# Fitting a helical minibinder to a Rhodotorula dehydratase

We begin with a 71-residue minibinder whose two helices lie against a helix of its target, 4a-hydroxytetrahydrobiopterin dehydratase from Rhodotorula. Nobody has measured binding here; every structure and outcome we discuss is a computed prediction.

Here is the starting design: DDSDRDRLEIIRQVLKVFAEILGDVGEALADDDDDDDDADDDDSRERIIELAIELFEEYLELLRRALAAQQ

And here is the target: MLAHVLSRQHGARVLSSVTQRMSSTSNAALRRQLASPESLEGLQQKGWIVASGPGEGTQKLTRDYKFPNFIEAWGFMSRVAIWAEKLNHHPEWSNVYNRVSIALTTHDEGNRLTALDVKMADRIEQLAGEQAS

Computed backbone of the complex, before any changes:
Amino acid sequence: MLAHVLSRQHGARVLSSVTQRMSSTSNAALRRQLASPESLEGLQQKGWIVASGPGEGTQKLTRDYKFPNFIEAWGFMSRVAIWAEKLNHHPEWSNVYNRVSIALTTHDEGNRLTALDVKMADRIEQLAGEQAS
Amino acid sequence: DDSDRDRLEIIRQVLKVFAEILGDVGEALADDDDDDDDADDDDSRERIIELAIELFEEYLELLRRALAAQQ
């Protein structure tokens, strides 16, 4: 009885742990994972720039957007803010009338680019594409 | 005539942004891909809702100002 119970619980526990590790990655884990060159290249093809940060060895992922007017630029920023709160990952950004400048980096990783920067940039790019259509 | 059309277009744009923010709020609150456990999810949801309320108050004020400019 004891070996039967332990075997079932042990097997179920191990399978659950492996499945969880293989099927999903938390935002906390993405914050610690450096961005792959392939993911950065994909964003660069969409107009993102990988730039040097303020210190040696630091990087920023930057993008500039232009909208027809301030209401649409502010609307875009409002939508981005919702997702910044969801990811707990907030851009450095500025707005001048109809222009929005965005920079992403992961401060906790020494201002390097992480998979979370890529995830945030992908969402920003999706929102920008919806507004342009 | 052109003034009325411009005012209606501003109102339409504000309402469109309002609807889009609601869509993002709904999607963000339903998204389980981040952390599906109890850790900081309640705090994240509360912060999203509070931010959405502040944004809606700003857009409501823009609409009130547009209506008042009919003076």
């Amino acid at each position: 009885m004891l070996a039967h119970v332990l075997s079932r619980q042990h097997g179920a526990r191990v399978l659950s742990s492996v499945t969880q590790r293989m099927s999903s990655t938390s935002n906390a884990a993405l914050r610690r994972q450096l961005a792959s060159p392939e993911s950065l290249e994909g964003l660069q093809q969409k107009g993102w720039i990988v730039a040097s940060g303020p210190g040696e060895g630091t990087q920023k992922l930057t993008r500039d957007y232009k909208f027809p007017n301030f209401i649409e630029a502010w609307g875009f920023m409002s939508r981005v803010a919702i997702w910044a709160e969801k990811l707990n990952h907030h851009p450095e950004w500025s707005n001048v009338y109809n222009r929005v400048s965005i920079a992403l980096t992961t401060h906790d990783e020494g201002n390097r680019l992480t998979a979370l920067d890529v995830k945030m940039a992908d969402r920003i790019e999706q929102l920008a594409g919806e507004q342009a259509s | 005539d052109d003034s009325d059309r411009d005012r209606l277009e501003i109102i339409r744009q504000v309402l469109k942004v309002f609807a889009e923010i609601l869509g993002d709020v709904g999607e963000a609150l339903a998204d389980d891909d981040d952390d599906d456990d109890d850790a900081d999810d309640d705090d994240s949801r509360e912060r999203i809702i509070e931010l959405a309320i502040e944004l809606f108050e700003e857009y409501l004020e823009l609409l009130r100002r547009a209506l008042a400019a009919q003076q």

Follow the binder's first helix, and you see I10, V14, V17, I21 and V25 laying a nonpolar stripe over target I71, G75, S78 and I82. Beside that stripe, binder E20 and D24 form salt bridges with target R79, and binder E27 pairs with target R123. An acidic loop then passes the target's K86.

The second helix runs back, bringing R47 and I48 to target E85, L51 and L55 to target I82, and Y59 to target W74. We compare each mutant with the parent sequence, meaning the best design up to that point.

## The second helix and target W74

Let's start with Y59->H. If tested, it should come out ahead of the starting design. Histidine keeps both of tyrosine's roles, resting against target W74 and hydrogen bonding to S78. The binder shifts, its L51 reaching target E85 and its L62 reaching target F70, while its V14 leaves target I71. Perhaps the smaller ring allows better seating. We carry H59 forward.

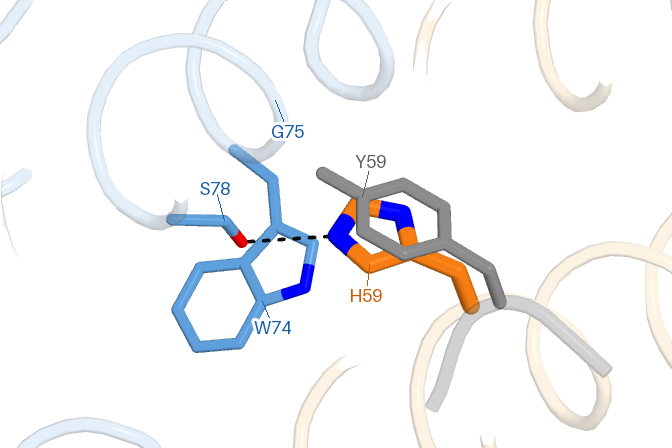
Y59->H near target W74, G75 and S78, with the old binder laid onto the new pose, the old side chain gray, the new one orange and target residues blue. Only one of the repeated predictions is pictured each time, with dashes for its possible hydrogen bonds; the text follows the consensus of the predictions, so the two can differ.

Carrying E58->V, the binder is predicted to be weaker than the parent sequence. Valine settles against target W74, which glutamate only grazes. But the pose moves, and binder H59 loses its hydrogen bond to target S78, while binder R47 stops packing against target E85. The added nonpolar contact apparently cannot repay those losses.

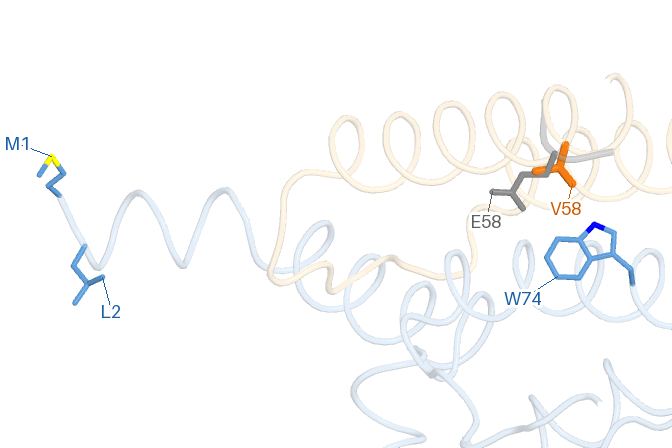
E58->V beside target W74.

Next, D38->E + L51->F + E58->I, modelled against the target, gives a large loss in affinity. Position 38 stays off the interface, F51 keeps leucine's target partners A81, I82 and E85, and I58 meets target W74. The binder shifts, losing R47's packing against target E85 and L62's against target F70. Phenylalanine may be too bulky, though we cannot separate its effect.

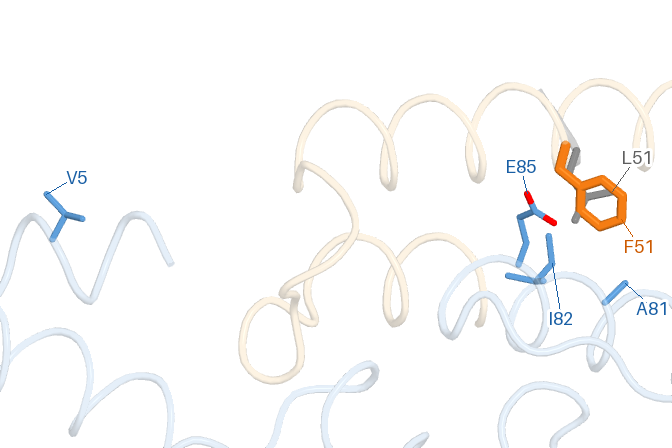
L51->F among target A81, I82 and E85.

As for D34->E + L51->N + E58->Y, we expect much looser binding. Position 34 loses its salt bridge to target K86. N51 hydrogen bonds to the backbone of target A81 but gives up leucine's contact with target I82. Y58 leans on target W74, while the shifted binder loses its H59 and L62 contacts. Thinner packing along this helix is a plausible cause.

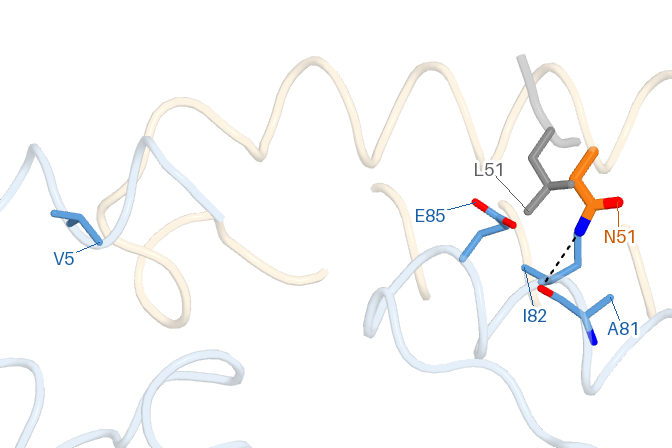
L51->N with target A81, I82 and E85.

## The flanks of the target helix

If E20->Q + E58->Q is tested, it should outperform the parent sequence. In an adjusted pose, Q20 lies against target R79 as glutamate does, and Q58 turns a glancing contact with target W74 into a hydrogen bond. Glutamine keeps glutamate's reach and polarity without the charge, which may suit these edges, although either substitution could be responsible. Both join the parent sequence.

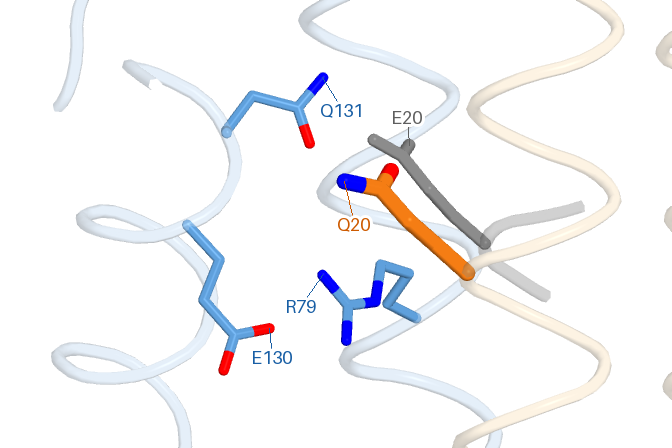
E20->Q near target R79, E130 and Q131.

With Q20->W + I48->E, the binder is predicted to be far weaker. In the parent sequence, Q20 touches target R79 and I48 touches target K86. This mutant cannot be placed reliably, so we have no new contacts to read. A bulky ring at one site, or an acid near target E85 at the other, might be the trouble.

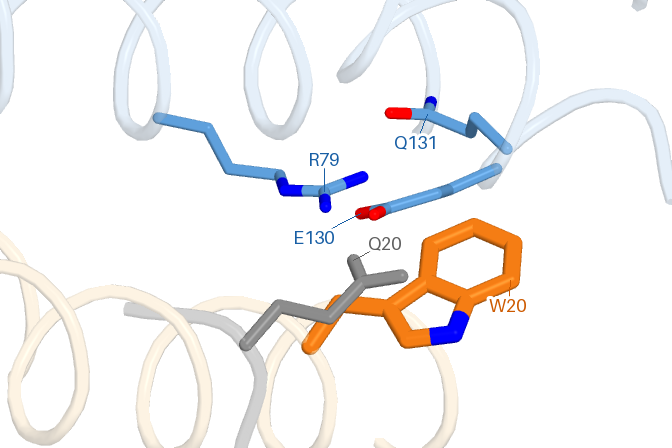
Q20->W with target R79, E130 and Q131.

Modelling V17->I + A30->E + D32->L gives essentially no change in affinity. The larger I17 adds target I71 to valine's contact with target G75, and position 30 remains unengaged. L32 newly reaches target K86, but that lysine loses its backbone hydrogen bonds with binder A28 and D31 and its packing with binder D34. Gains and losses may cancel, and the parent sequence stays.

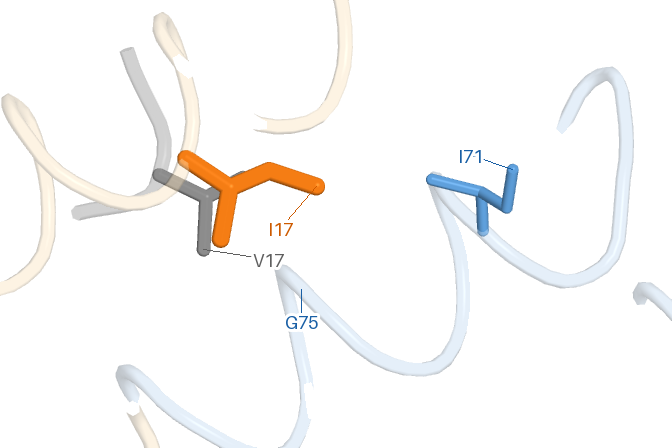
V17->I beside target I71 and G75.

## The acidic loop and its neighbours

What about D32->L alone? It is expected to bind much like the parent sequence. Again leucine reaches target K86, where aspartate has no steady contact, at the cost of the same interactions from binder A28, D31 and D34. The pose shifts, and binder I10 meets target I71. We seem to be exchanging one way of holding the lysine for another.

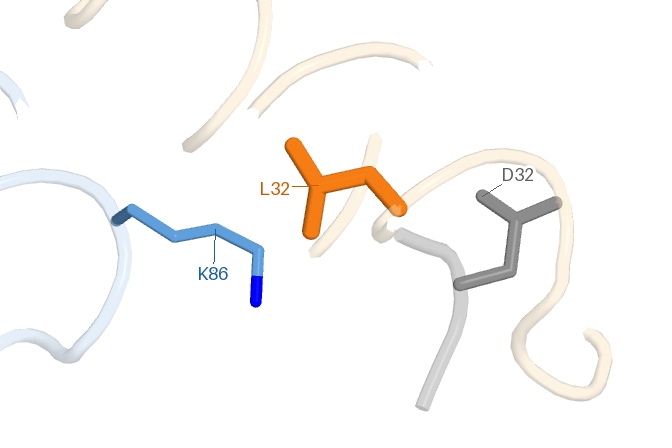
D32->L beside target K86.

Put to the test, D33->N + D34->W + I48->H should fall far behind. N33 gains hydrogen bonds to the backbone of target T25 and N27, while W34 still touches target K86 but forfeits the salt bridge. Position 48 moves from that lysine to hydrogen bond with target E85. Although the shifted binder gains contacts elsewhere, its R47 loses the salt bridge to target E85, and its L51 leaves target A81 and I82. Those central losses probably outweigh the additions.

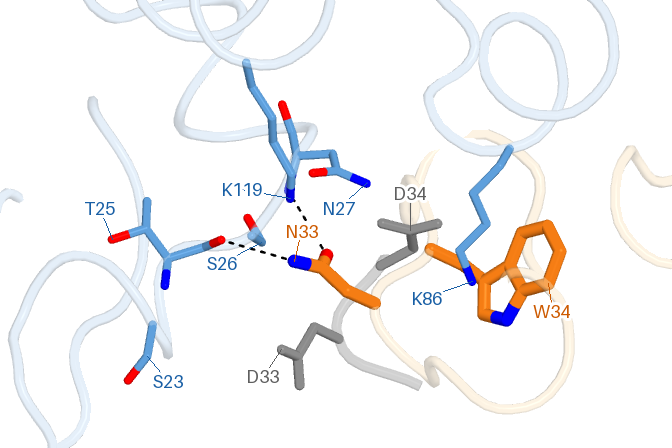
D33->N + D34->W near target T25, S26, N27 and K86.

Carrying D24->Q + A28->D + L51->Y, the binder is expected to be much weaker, and no dependable pose emerges. Consider what the parent sequence has here: D24 pairs with target R79 and hydrogen bonds to W83, little A28 fits against target W83 and K86, and L51 covers target I82. Lost charge pairing or crowding could each contribute.

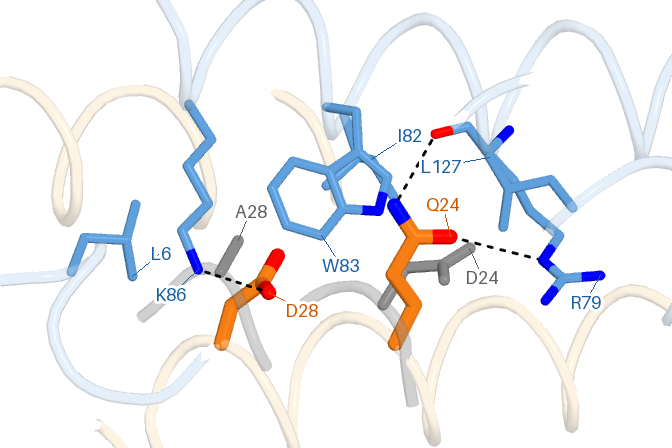
D24->Q + A28->D with target R79, I82, W83 and K86.

For D34->P + D35->E, the computed affinity is about unchanged. Proline gives up aspartate's hydrogen bond to target N27 and salt bridge to target K86. Position 35 trades contact with target A28 for a hydrogen bond to target S26. This stretch of loop appears adaptable.

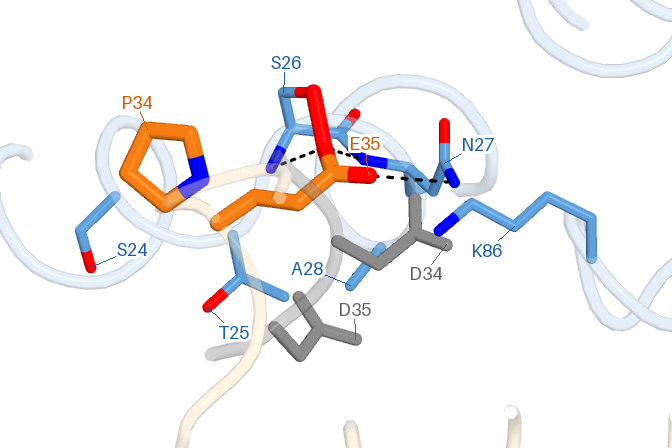
D34->P + D35->E near target S26, N27, A28 and K86.

Turning to D34->N + L51->D, we predict far looser binding. N34 touches target S26 instead of N27 and K86. D51 loses leucine's packing and puts a negative charge near target E85, and binder Q58 loses its hydrogen bond to target W74. Since position 34 has just tolerated proline, suspicion falls mainly on D51.

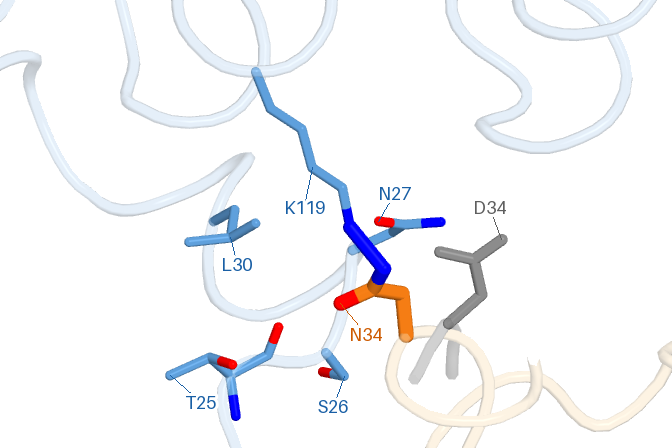
D34->N near target T25, S26 and N27, with the old binder laid onto the new pose.

If D34->E is tested alone, it should finish level with the parent sequence. Glutamate makes no lasting contact, so the bonds to target N27 and K86 disappear at no evident cost. That suggests the earlier losses involving position 34 owe more to the accompanying substitutions.

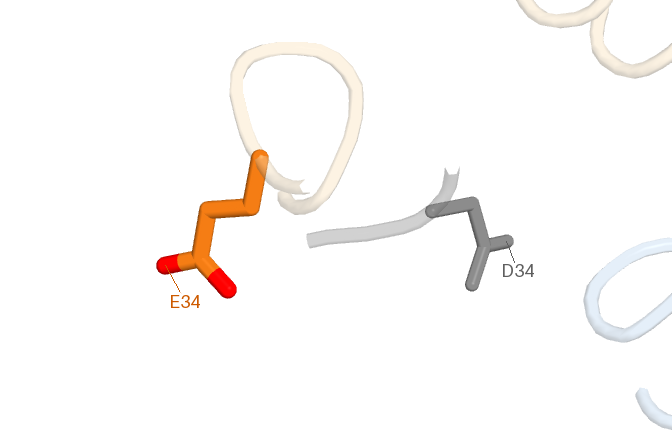
D34->E, with the old binder laid onto the new pose.

With V25->L + E27->R + D33->F, the binder is predicted to be far weaker, and its placement is uncertain. In the parent sequence, V25 sits against target I82, E27 pairs with target R123, and D33 only brushes target S26. Facing one arginine with another could well be repulsive, but the two enlarged nonpolar side chains may share the blame.

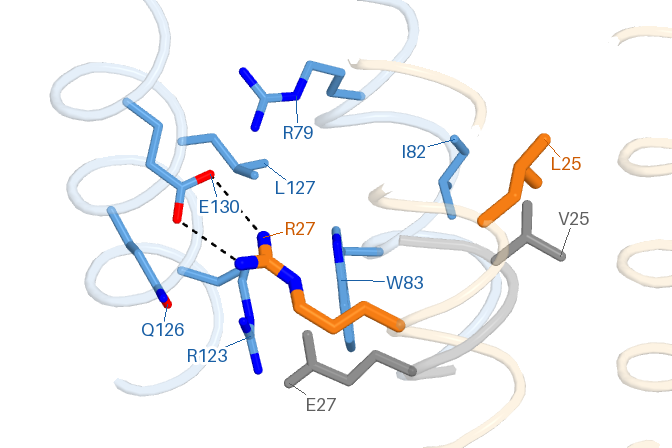
V25->L + E27->R with target I82, W83 and R123.

## Around target W83, E85 and K86

Now V17->I + D38->E + S44->R, modelled against the target, gives a gain in affinity. I17 again spans target I71 and G75, and position 38 still has no steady partner. Where serine scarcely reaches target E85, the long R44 lies against both E85 and K86. Since I17 also appears in a neutral mutant, arginine is a tempting explanation, but nothing isolates it. All three substitutions go forward.

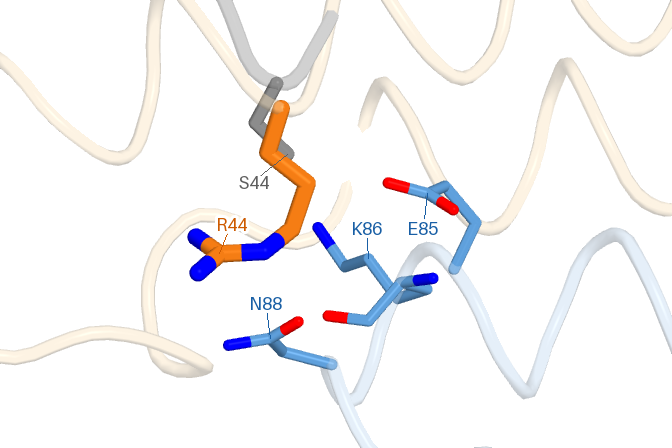
S44->R beside target E85, K86 and N88.

As for D35->E, we expect binding just like this new parent sequence. The longer acid grazes target A28, where aspartate has no steady partner, and binder R44 no longer rests on target E85. That particular contact seems dispensable.

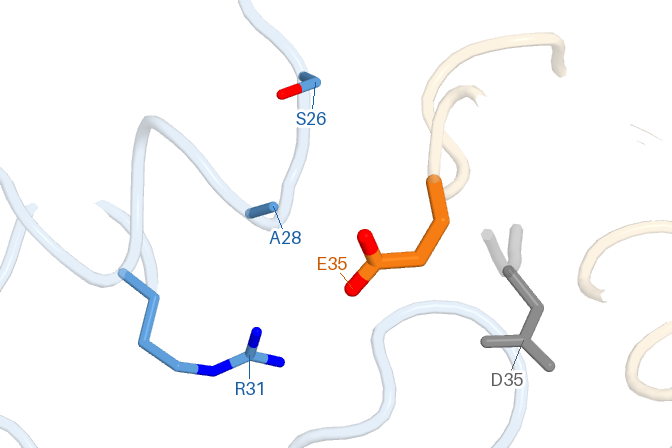
D35->E near target S26, A28 and R31.

Tested together, A30->E + D35->E should also draw level. Position 30 stays clear of the target, and the previously unengaged position 35 now just skims target K86. Neither glutamate finds a firm partner, which fits the outcome.

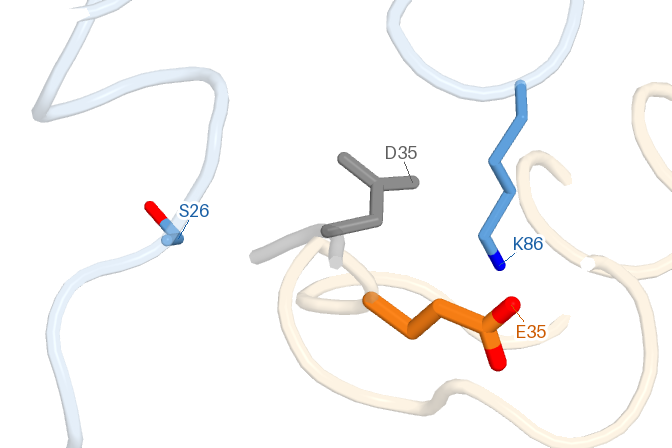
D35->E near target S26 and K86.

Carrying D31->E, the binder is predicted to be about as strong as the parent sequence. Glutamate keeps the backbone hydrogen bond to target K86, moves its packing from there to target W83, and adds a salt bridge with target R123. Binder D35 gains a hydrogen bond to target S26, while binder R44 leaves target E85. The contacts alone don't explain why nothing is gained.

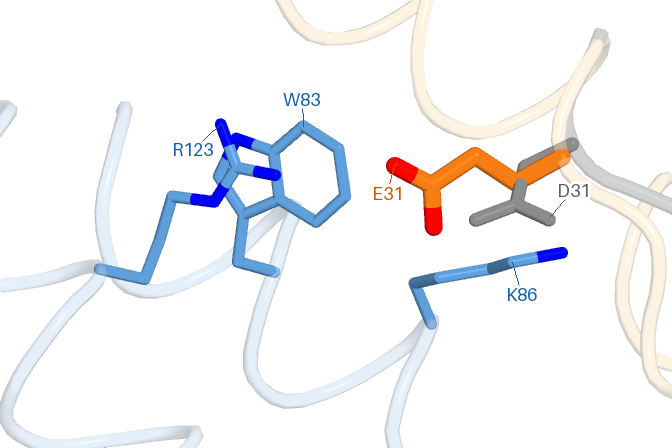
D31->E among target W83, K86 and R123.

For D24->E + L55->Q, the computed result is a loss in affinity. E24 preserves aspartate's bonds to target R79 and W83 and reaches target L127, but it also approaches the target's negative E130. Q55 hydrogen bonds to the backbone of target S78 while abandoning leucine's contact with target I82. Repulsion, lost nonpolar packing or both could account for it.

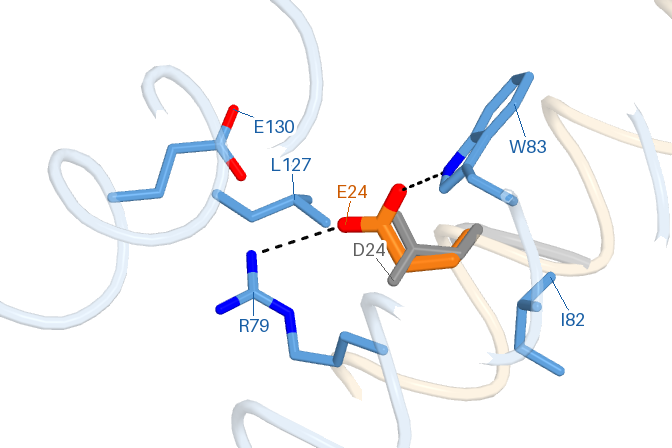
D24->E among target R79, W83, L127 and E130.

## The whole interface

Our best design therefore carries V17->I + E20->Q + D38->E + S44->R + E58->Q + Y59->H. It is predicted to bind far better than the starting design, with a confidently modelled interface.

Here is its sequence: DDSDRDRLEIIRQVLKIFAQILGDVGEALADDDDDDDEADDDDRRERIIELAIELFEQHLELLRRALAAQQ

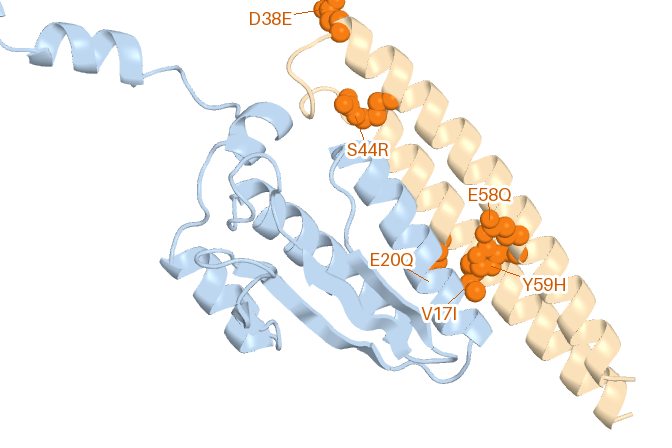
The final complex, with the target pale blue, the binder pale orange and side chains that differ from the start as orange spheres.

So what does this target want? The predictions favor a nonpolar centre, with binder I21, V25, L51 and L55 gathered around target I82. Beside it, they favor keeping the binder's acids D24 and E27 opposite target R79 and R123, and its small A28 against target W83 and K86.

At target W74, they favor the compact, hydrogen-bonding histidine at binder position 59, and a polar side chain over valine at 58. On the binder's flanks, Q20 with Q58, and I17 with E38 and R44, earn their support as groups. Loop positions 31, 32, 34 and 35 accept several substitutions without predicted benefit.

The predictions discourage making binder L51 aromatic or polar, making I48 or L55 polar, and reversing the charge of E27. Each warning comes from mutants with several substitutions, so hold the individual attributions loosely. Together, they suggest protecting the packing around target I82 before seeking extra hydrogen bonds at the rim.